Swaps in a minibinder against mRNA interferase EndoA

Target, mRNA interferase EndoA: MDDKAKKLARWFCVKMYLQEKHENNNFRNWFTVRGDIYTCHFGENIGDEKCGIGRPVLIVSADNINRKSGNVIVVTLSKNIKWEDPITKRKLKYDTHYVLKKSKYPQLAFDSAVQCEDIRVVSKARLGQYICSVDLATDMKQIKKRLKSALQL

Starting binder: SQRLRNFGKVDKMILPWSPKEKFELLDEVREDLREAARKNGEGEKELERIDAFFKDLADFVQEQIRLRQ

Folding the sequences together gives this model.
């Protein structure tokens, strides 16, 4: 059995279940909050797009959208922090990334790069476990700057 | 029904696989979803919904195997 074919079949089964879950629930009434981190089911996608089950994401959409929509806008987190020079680890390779430290957010499994260029609209049905909330007064302000940079706003 | 049309698509995707491979896939997905639900604190009712969905899908796949004999 081809590994890619198995992953696609697995994802289609997950997708069917999540679609029925969406139809049987009113996710518009779930008030997700900007700055919250959840696991997210991405499934199998094309090329460099994010794939997998249970990948951590940060909700970046405005709360008035979060209260009214069955969708949210997210950016991904990665444990693989990309440095300009991986030996010195002085400067991140991408100015759209921002590191959240496990020492500040112990619910994270690893120090994590918020990848603000990796923006995606996802159905709330894809969201799994709540992990933690980013500090709005400090880290979220820095993340806002990276989002503006990624979109040239 | 839309469920049955989707079940048919799954059956077509896995048609060349052995029965063992087919049911192993369905069991793996069911367990992955149950684990995610447990971590989310979604309770026993969600686990029951997952189990019922995948029982119906497995029954559908088993019937397709029988009809091809």
């Amino acid at each position: 059995m081809d590994d890619k074919a198995k992953k696609l079949a697995r994802w289609f089964c997950v997708k069917m279940y999540l679609q029925e879950k969406h139809e049987n629930n009113n996710f518009r009434n779930w008030f997700t909050v900007r700055g919250d981190i959840y696991t997210c089911h991405f499934g199998e996608n094309i090329g460099d797009e994010k794939c997998g089950i249970g990948r951590p994401v940060l909700i970046v959409s405005a709360d008035n959208i979060n209260r009214k929509s069955g969708n949210v806008i997210v950016v991904t987190l990665s444990k693989n922090i990309k440095w300009e020079d991986p030996i010195t680890k002085r400067k991140l390779k991408y100015d759209t990334h921002y590191v959240l430290k496990k020492s500040k957010y112990p619910q994270l499994a690893f120090d994590s790069a918020v990848q603000c260029e990796d923006i995606r609209v996802v159905s709330k049905a894809r969201l799994g476990q709540y992990i933690c909330s980013v500090d709005l007064a400090t880290d979220m302000k820095q993340i806002k700057k990276r989002l503006k940079s990624a979109l040239q706003l | 029904s839309q469920r049955l049309r989707n079940f048919g698509k799954v059956d077509k995707m896995i048609l060349p696989w052995s029965p063992k491979e087919k049911f192993e896939l369905l069991d793996e997905v069911r367990e992955d979803l149950r684990e995610a639900a447990r971590k989310n604190g979604e309770g026993e009712k969600e686990l029951e919904r997952i189990d019922a969905f995948f029982k119906d899908l497995a029954d559908f796949v088993q019937e397709q195997i029988r009809l091809r004999q």

All structures and binding changes here were predicted by computation, and none was checked by measurement.

The first variant was K39A, in binder helix 2, where the lysine only grazed target Q129. Honestly, the prediction looked like a wash, and the starting design stayed the running best. The alanine settled against Q129 while binder N40 stopped resting on it, so one small contact may simply have replaced another.

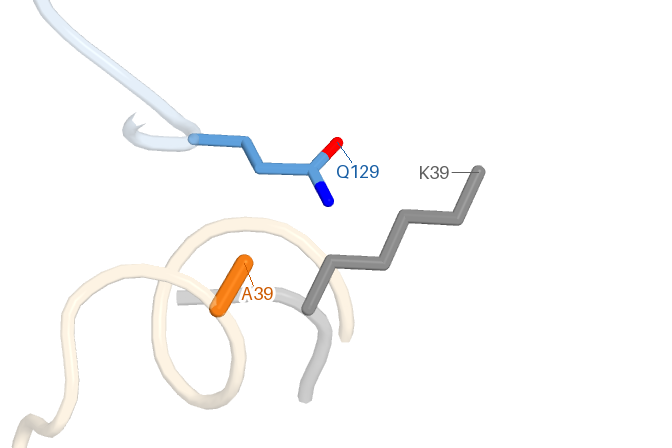
K39A beside target Q129, with the old side chain in gray, the new one in orange and the target in blue. Here and below, any dashes link polar atoms that lie close in one sampled model; some don't hold up in repeat predictions, and the text doesn't count them.

V10E changed a helix 1 valine that sat against target F12, C13 and M16. For predicted binding, the swap was severely detrimental. The binder could no longer be placed reliably on the target, probably because burying a charge against those nonpolar side chains is costly.

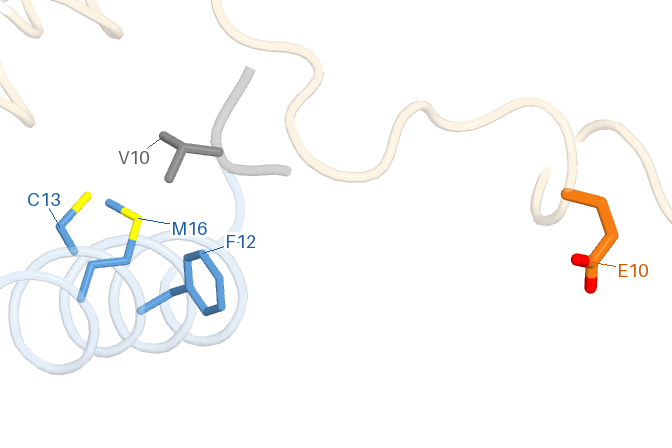
V10E laid onto the earlier design's pose, with target F12, C13 and M16.

N40F+R49N changed helix 2's N40, which touched target G128 and Q129 and hydrogen-bonded to the G128 backbone, and helix 3's R49, which brushed target Y17. The pair made the binder bind far worse in the prediction. No trustworthy complex emerged. Trading a backbone hydrogen bond for a bulky ring was a plausible cause, but neither swap was tested alone.

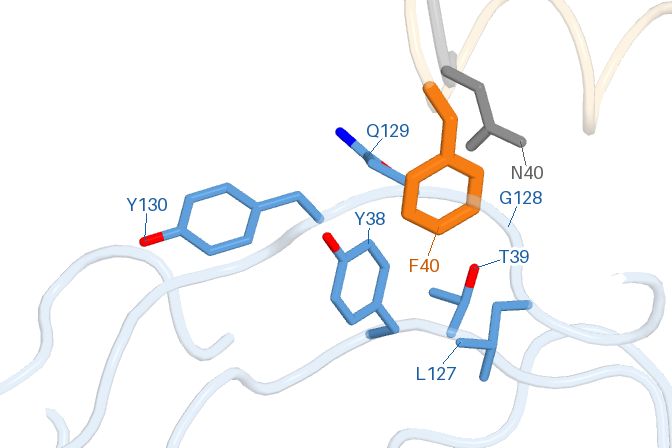
N40F laid onto the earlier design's pose, near target T39, G128, Q129 and Y130.

V10T+M13H altered helix 1, where V10 met target F12, C13 and M16, and M13 met target A9 and F12. This mutant looked like a large step backward in predicted binding. Its placement was uncertain. Both swaps brought polar groups to a greasy surface, which likely hurt, though their effects could not be separated.

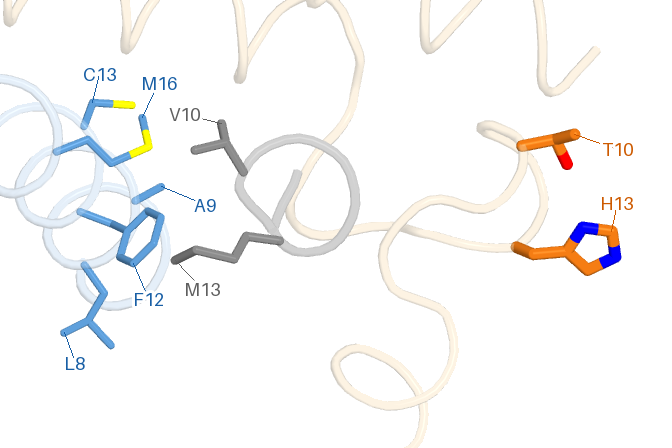
V10T+M13H superimposed on the earlier design's pose, with target L8, A9, F12, C13 and M16.

I50N replaced a helix 3 isoleucine that leaned on target Y17. For modelled binding, it was neutral and was not kept. The asparagine still reached Y17. Binder E46 lost its salt bridge to target K21 and binder F54 left target C13, while binder R49 gained contact with K21, perhaps in partial compensation.

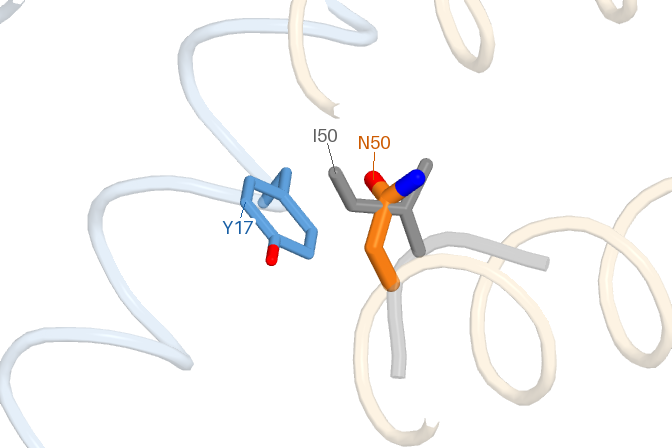
I50N next to target Y17.

K9I+V10L changed neighbors in helix 1: K9 lay against target F12, and V10 against F12, C13 and M16. Together they made the binder bind better in the prediction, and this variant became the running best. I9 stayed on F12, and L10 kept the valine's partners and added target A9, although binder L25 lost target K6. Fuller nonpolar coverage of the patch probably helped, but neither swap could take the credit alone.

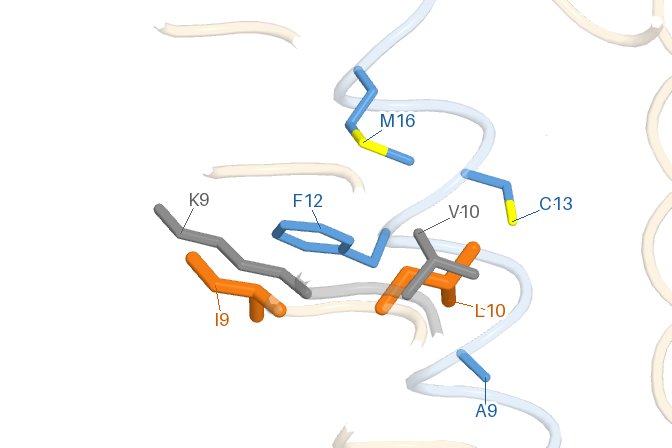
K9I+V10L with target A9, F12, C13 and M16.

R3Y+W17G replaced helix 1's R3, salt-bridged to target E20, and the loop residue W17, which lay over the target around K6 and A9. Honestly, the computed result looked like a long step backward. No dependable binding arrangement was found. The missing charge pair, the missing ring or a floppier glycine loop could each have contributed.

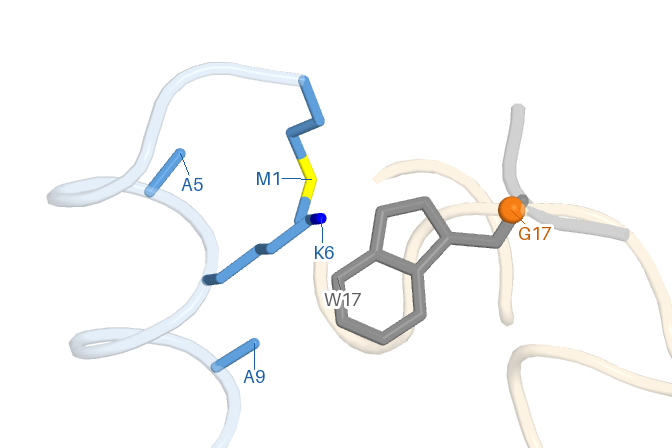
W17G with target M1, A5, K6 and A9.

A36E changed a helix 2 alanine that had no consistent target contact. For predicted binding, it was beneficial, and it joined K9I+V10L in the running best. The glutamate hydrogen-bonded to target H41 and rested against H41 and G128, while binder N40 eased off G128. Binder E21 and F54 also picked up target M1 and Y17, respectively. The longer side chain apparently reached a polar partner that alanine could not.

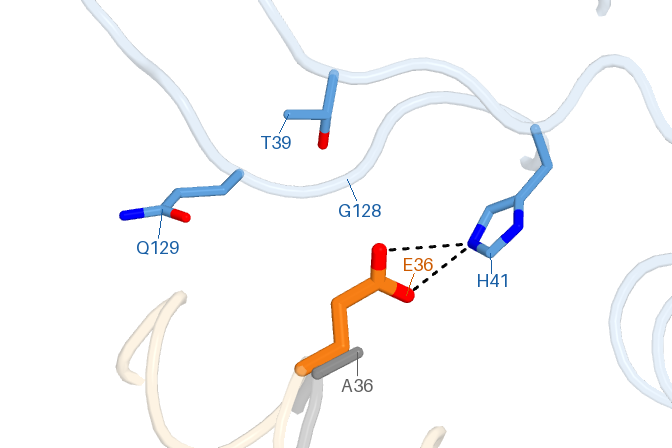
A36E among target T39, H41, G128 and Q129.

V29A shortened a helix 2 valine that touched target R10 and C13. The binder was predicted to bind about the same, so valine stayed. Alanine retained only C13. Helix 1 shed some contacts, but binder E28, D32 and L33 gained target R10, I53 and V14, respectively, suggesting that a small resettling offset the loss.

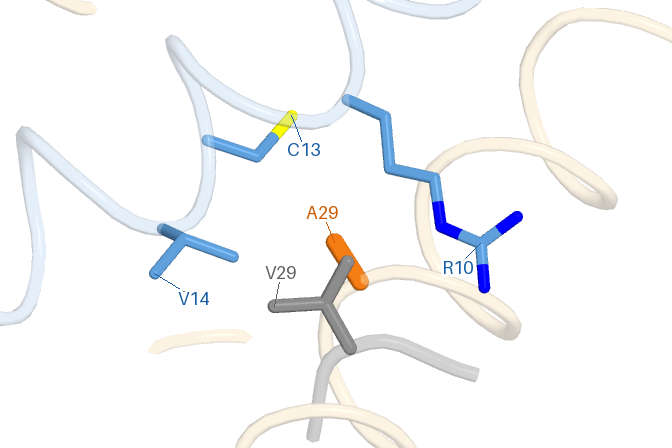
V29A with target R10, C13 and V14.

L10S replaced the helix 1 leucine nestled among target A9, F12, C13 and M16. In the model, this mutant looked like a major setback. Serine held no lasting contact, and binder N6 and I9 lost target F12 while binder M13 lost target A9. A small polar residue seemed unable to anchor this stretch of helix.

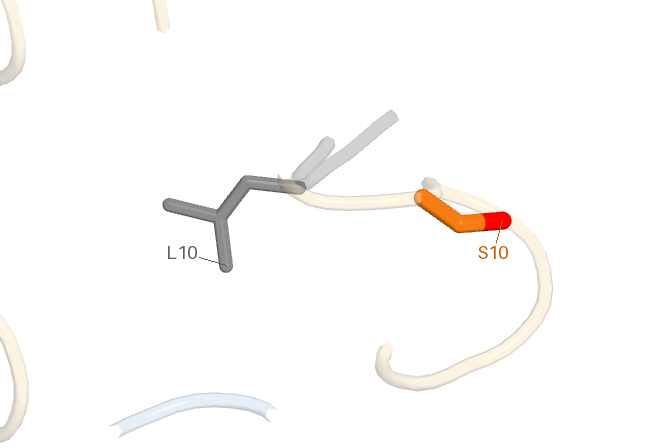
L10S, with the old binder laid onto the new pose and no target residue near enough to draw.

F54L changed a helix 3 phenylalanine that rested on target Y17. For computed binding, the swap was neutral, and the running best stood. Leucine made no persistent contact, and binder E36 lost its hold on target H41 and G128. New contacts from binder L33 to target V14 and binder N40 to G128 may have compensated, but the contacts did not fully explain the tie.

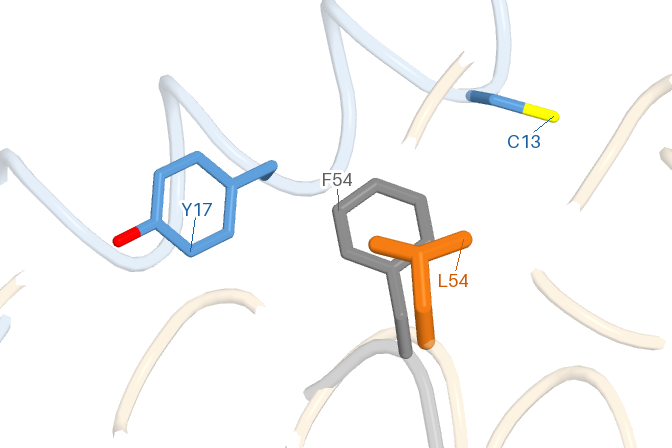
F54L with target C13 and Y17.

E36I replaced the helix 2 glutamate that hydrogen-bonded to target H41 and touched G128. The swap made predicted binding worse. Isoleucine kept only G128, and binder N40 lost its hydrogen bond to the backbone of target Q129. The likely trouble was that a hydrocarbon side chain could not supply the polar link to H41.

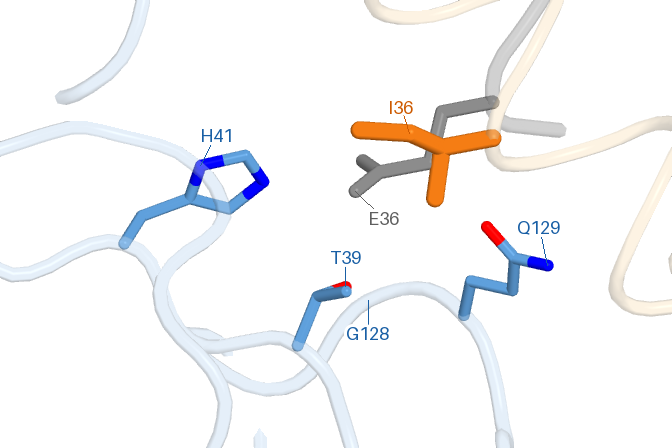
E36I among target T39, H41, G128 and Q129.

Q2L changed a glutamine at the start of helix 1 that had no regular partner on the target. Honestly, the modelled mutant looked like a wash, and it was not carried forward. Leucine merely skimmed target E23, probably too far out on the rim to matter.

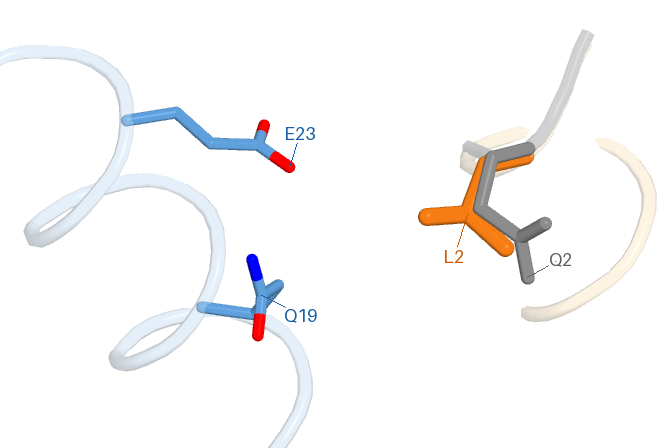
Q2L near target Q19 and E23.

I9M replaced the helix 1 isoleucine lying against target F12. For expected binding, it was neutral, and isoleucine remained. Methionine touched F12 too, as lysine had originally, which suggested that several side chains with a run of nonpolar carbons could serve here.

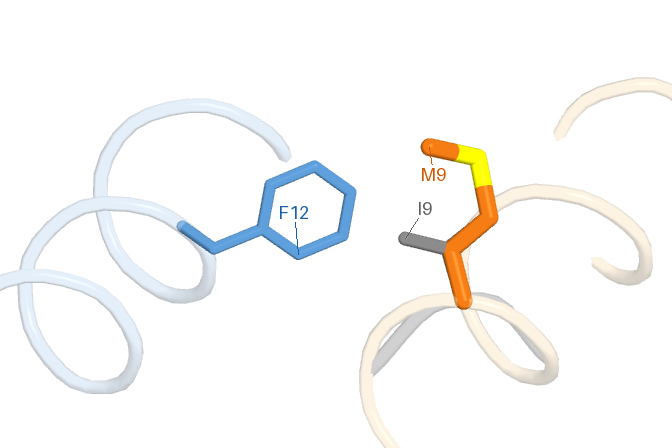
I9M beside target F12.

F53H changed a helix 3 ring that spanned target M16, Y17 and E20. The binder was predicted to bind no differently, so phenylalanine was retained. Histidine stayed on M16 and Y17 and hydrogen-bonded to E20, while binder V29 gained target V14. The new bond may have balanced the loss of a greasier ring.

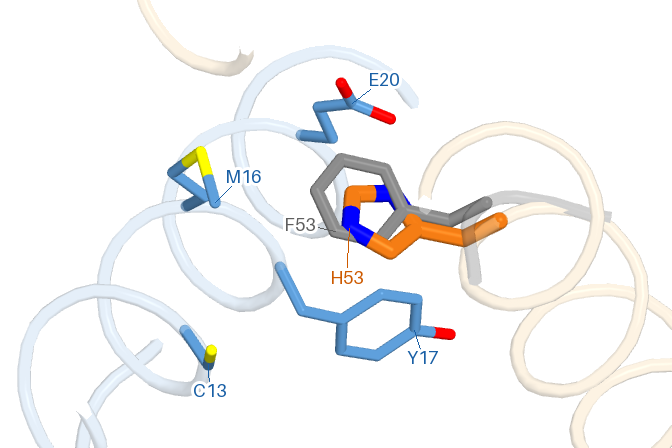
F53H with target C13, M16, Y17 and E20.

E36F put an aromatic ring in place of the binder glutamate that engaged target H41 and G128. The mutant looked like a step backward in predicted binding. Phenylalanine touched target H41, L127 and G128 but made no hydrogen bond, and binder F54 lost target Y17. Broader packing apparently did not substitute for the carboxylate.

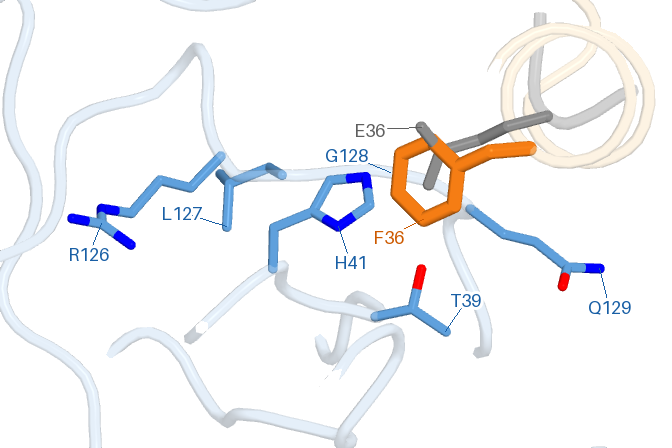
E36F near target H41, L127, G128 and Q129.

E36H exchanged the same glutamate, with its bond to target H41 and contact with G128, for histidine. For modelled binding, the swap was detrimental. Histidine lay against H41 without a hydrogen bond, binder N40 lost its bond to the G128 backbone, and binder F54 left target Y17. Polarity alone seemed insufficient, so glutamate's reach or charge probably mattered.

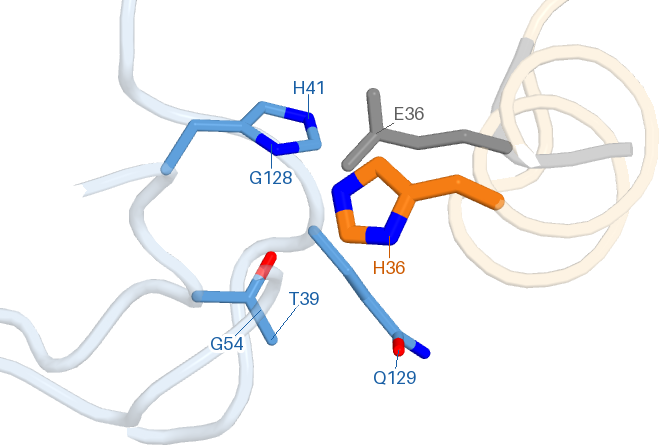
E36H near target T39, H41, G128 and Q129.

The best design overall carried K9I+V10L+A36E. It was predicted to bind far better than the start, and its interface was modelled with confidence.

Final binder: SQRLRNFGILDKMILPWSPKEKFELLDEVREDLREEARKNGEGEKELERIDAFFKDLADFVQEQIRLRQ

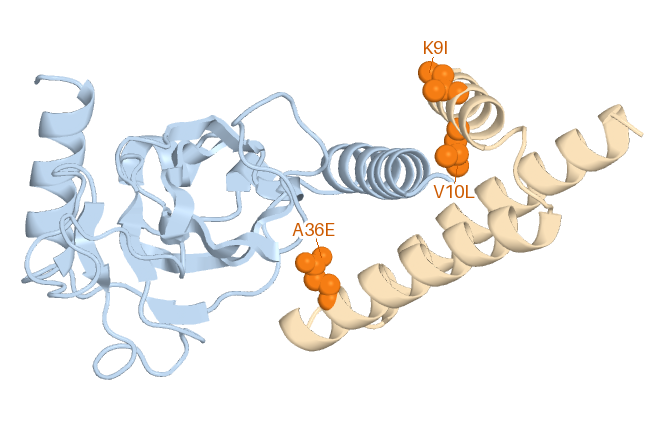
The whole final complex, with the target pale blue, the binder pale orange and the K9I+V10L+A36E side chains as orange spheres.

The predictions favored a nonpolar face on binder helix 1 covering target A9, F12, C13 and M16. Leucine at binder position 10 was its center, flanked by F7, M13 and either isoleucine or methionine at 9. At binder position 36 they favored glutamate, within reach of target H41, over alanine, isoleucine, phenylalanine and histidine, although one variant lost that hydrogen bond at no evident cost.

Around those sites, the best model paired binder R3 with target E20, binder D32 with target R10, and binder E42 and E46 with target K21. Binder L33, I50, F53 and F54 surrounded target Y17, binder W17 covered target K6 and A9, and binder N40 bonded to the target backbone at G128 and Q129. Many of these were never tested singly, and the single swaps tried at binder positions 2, 29, 39, 50, 53 and 54 made little difference. The predictions argued most clearly against a charged or small polar residue at position 10, and for caution in removing R3, M13, W17, N40 or R49, each of which was changed only within a pair that fared far worse.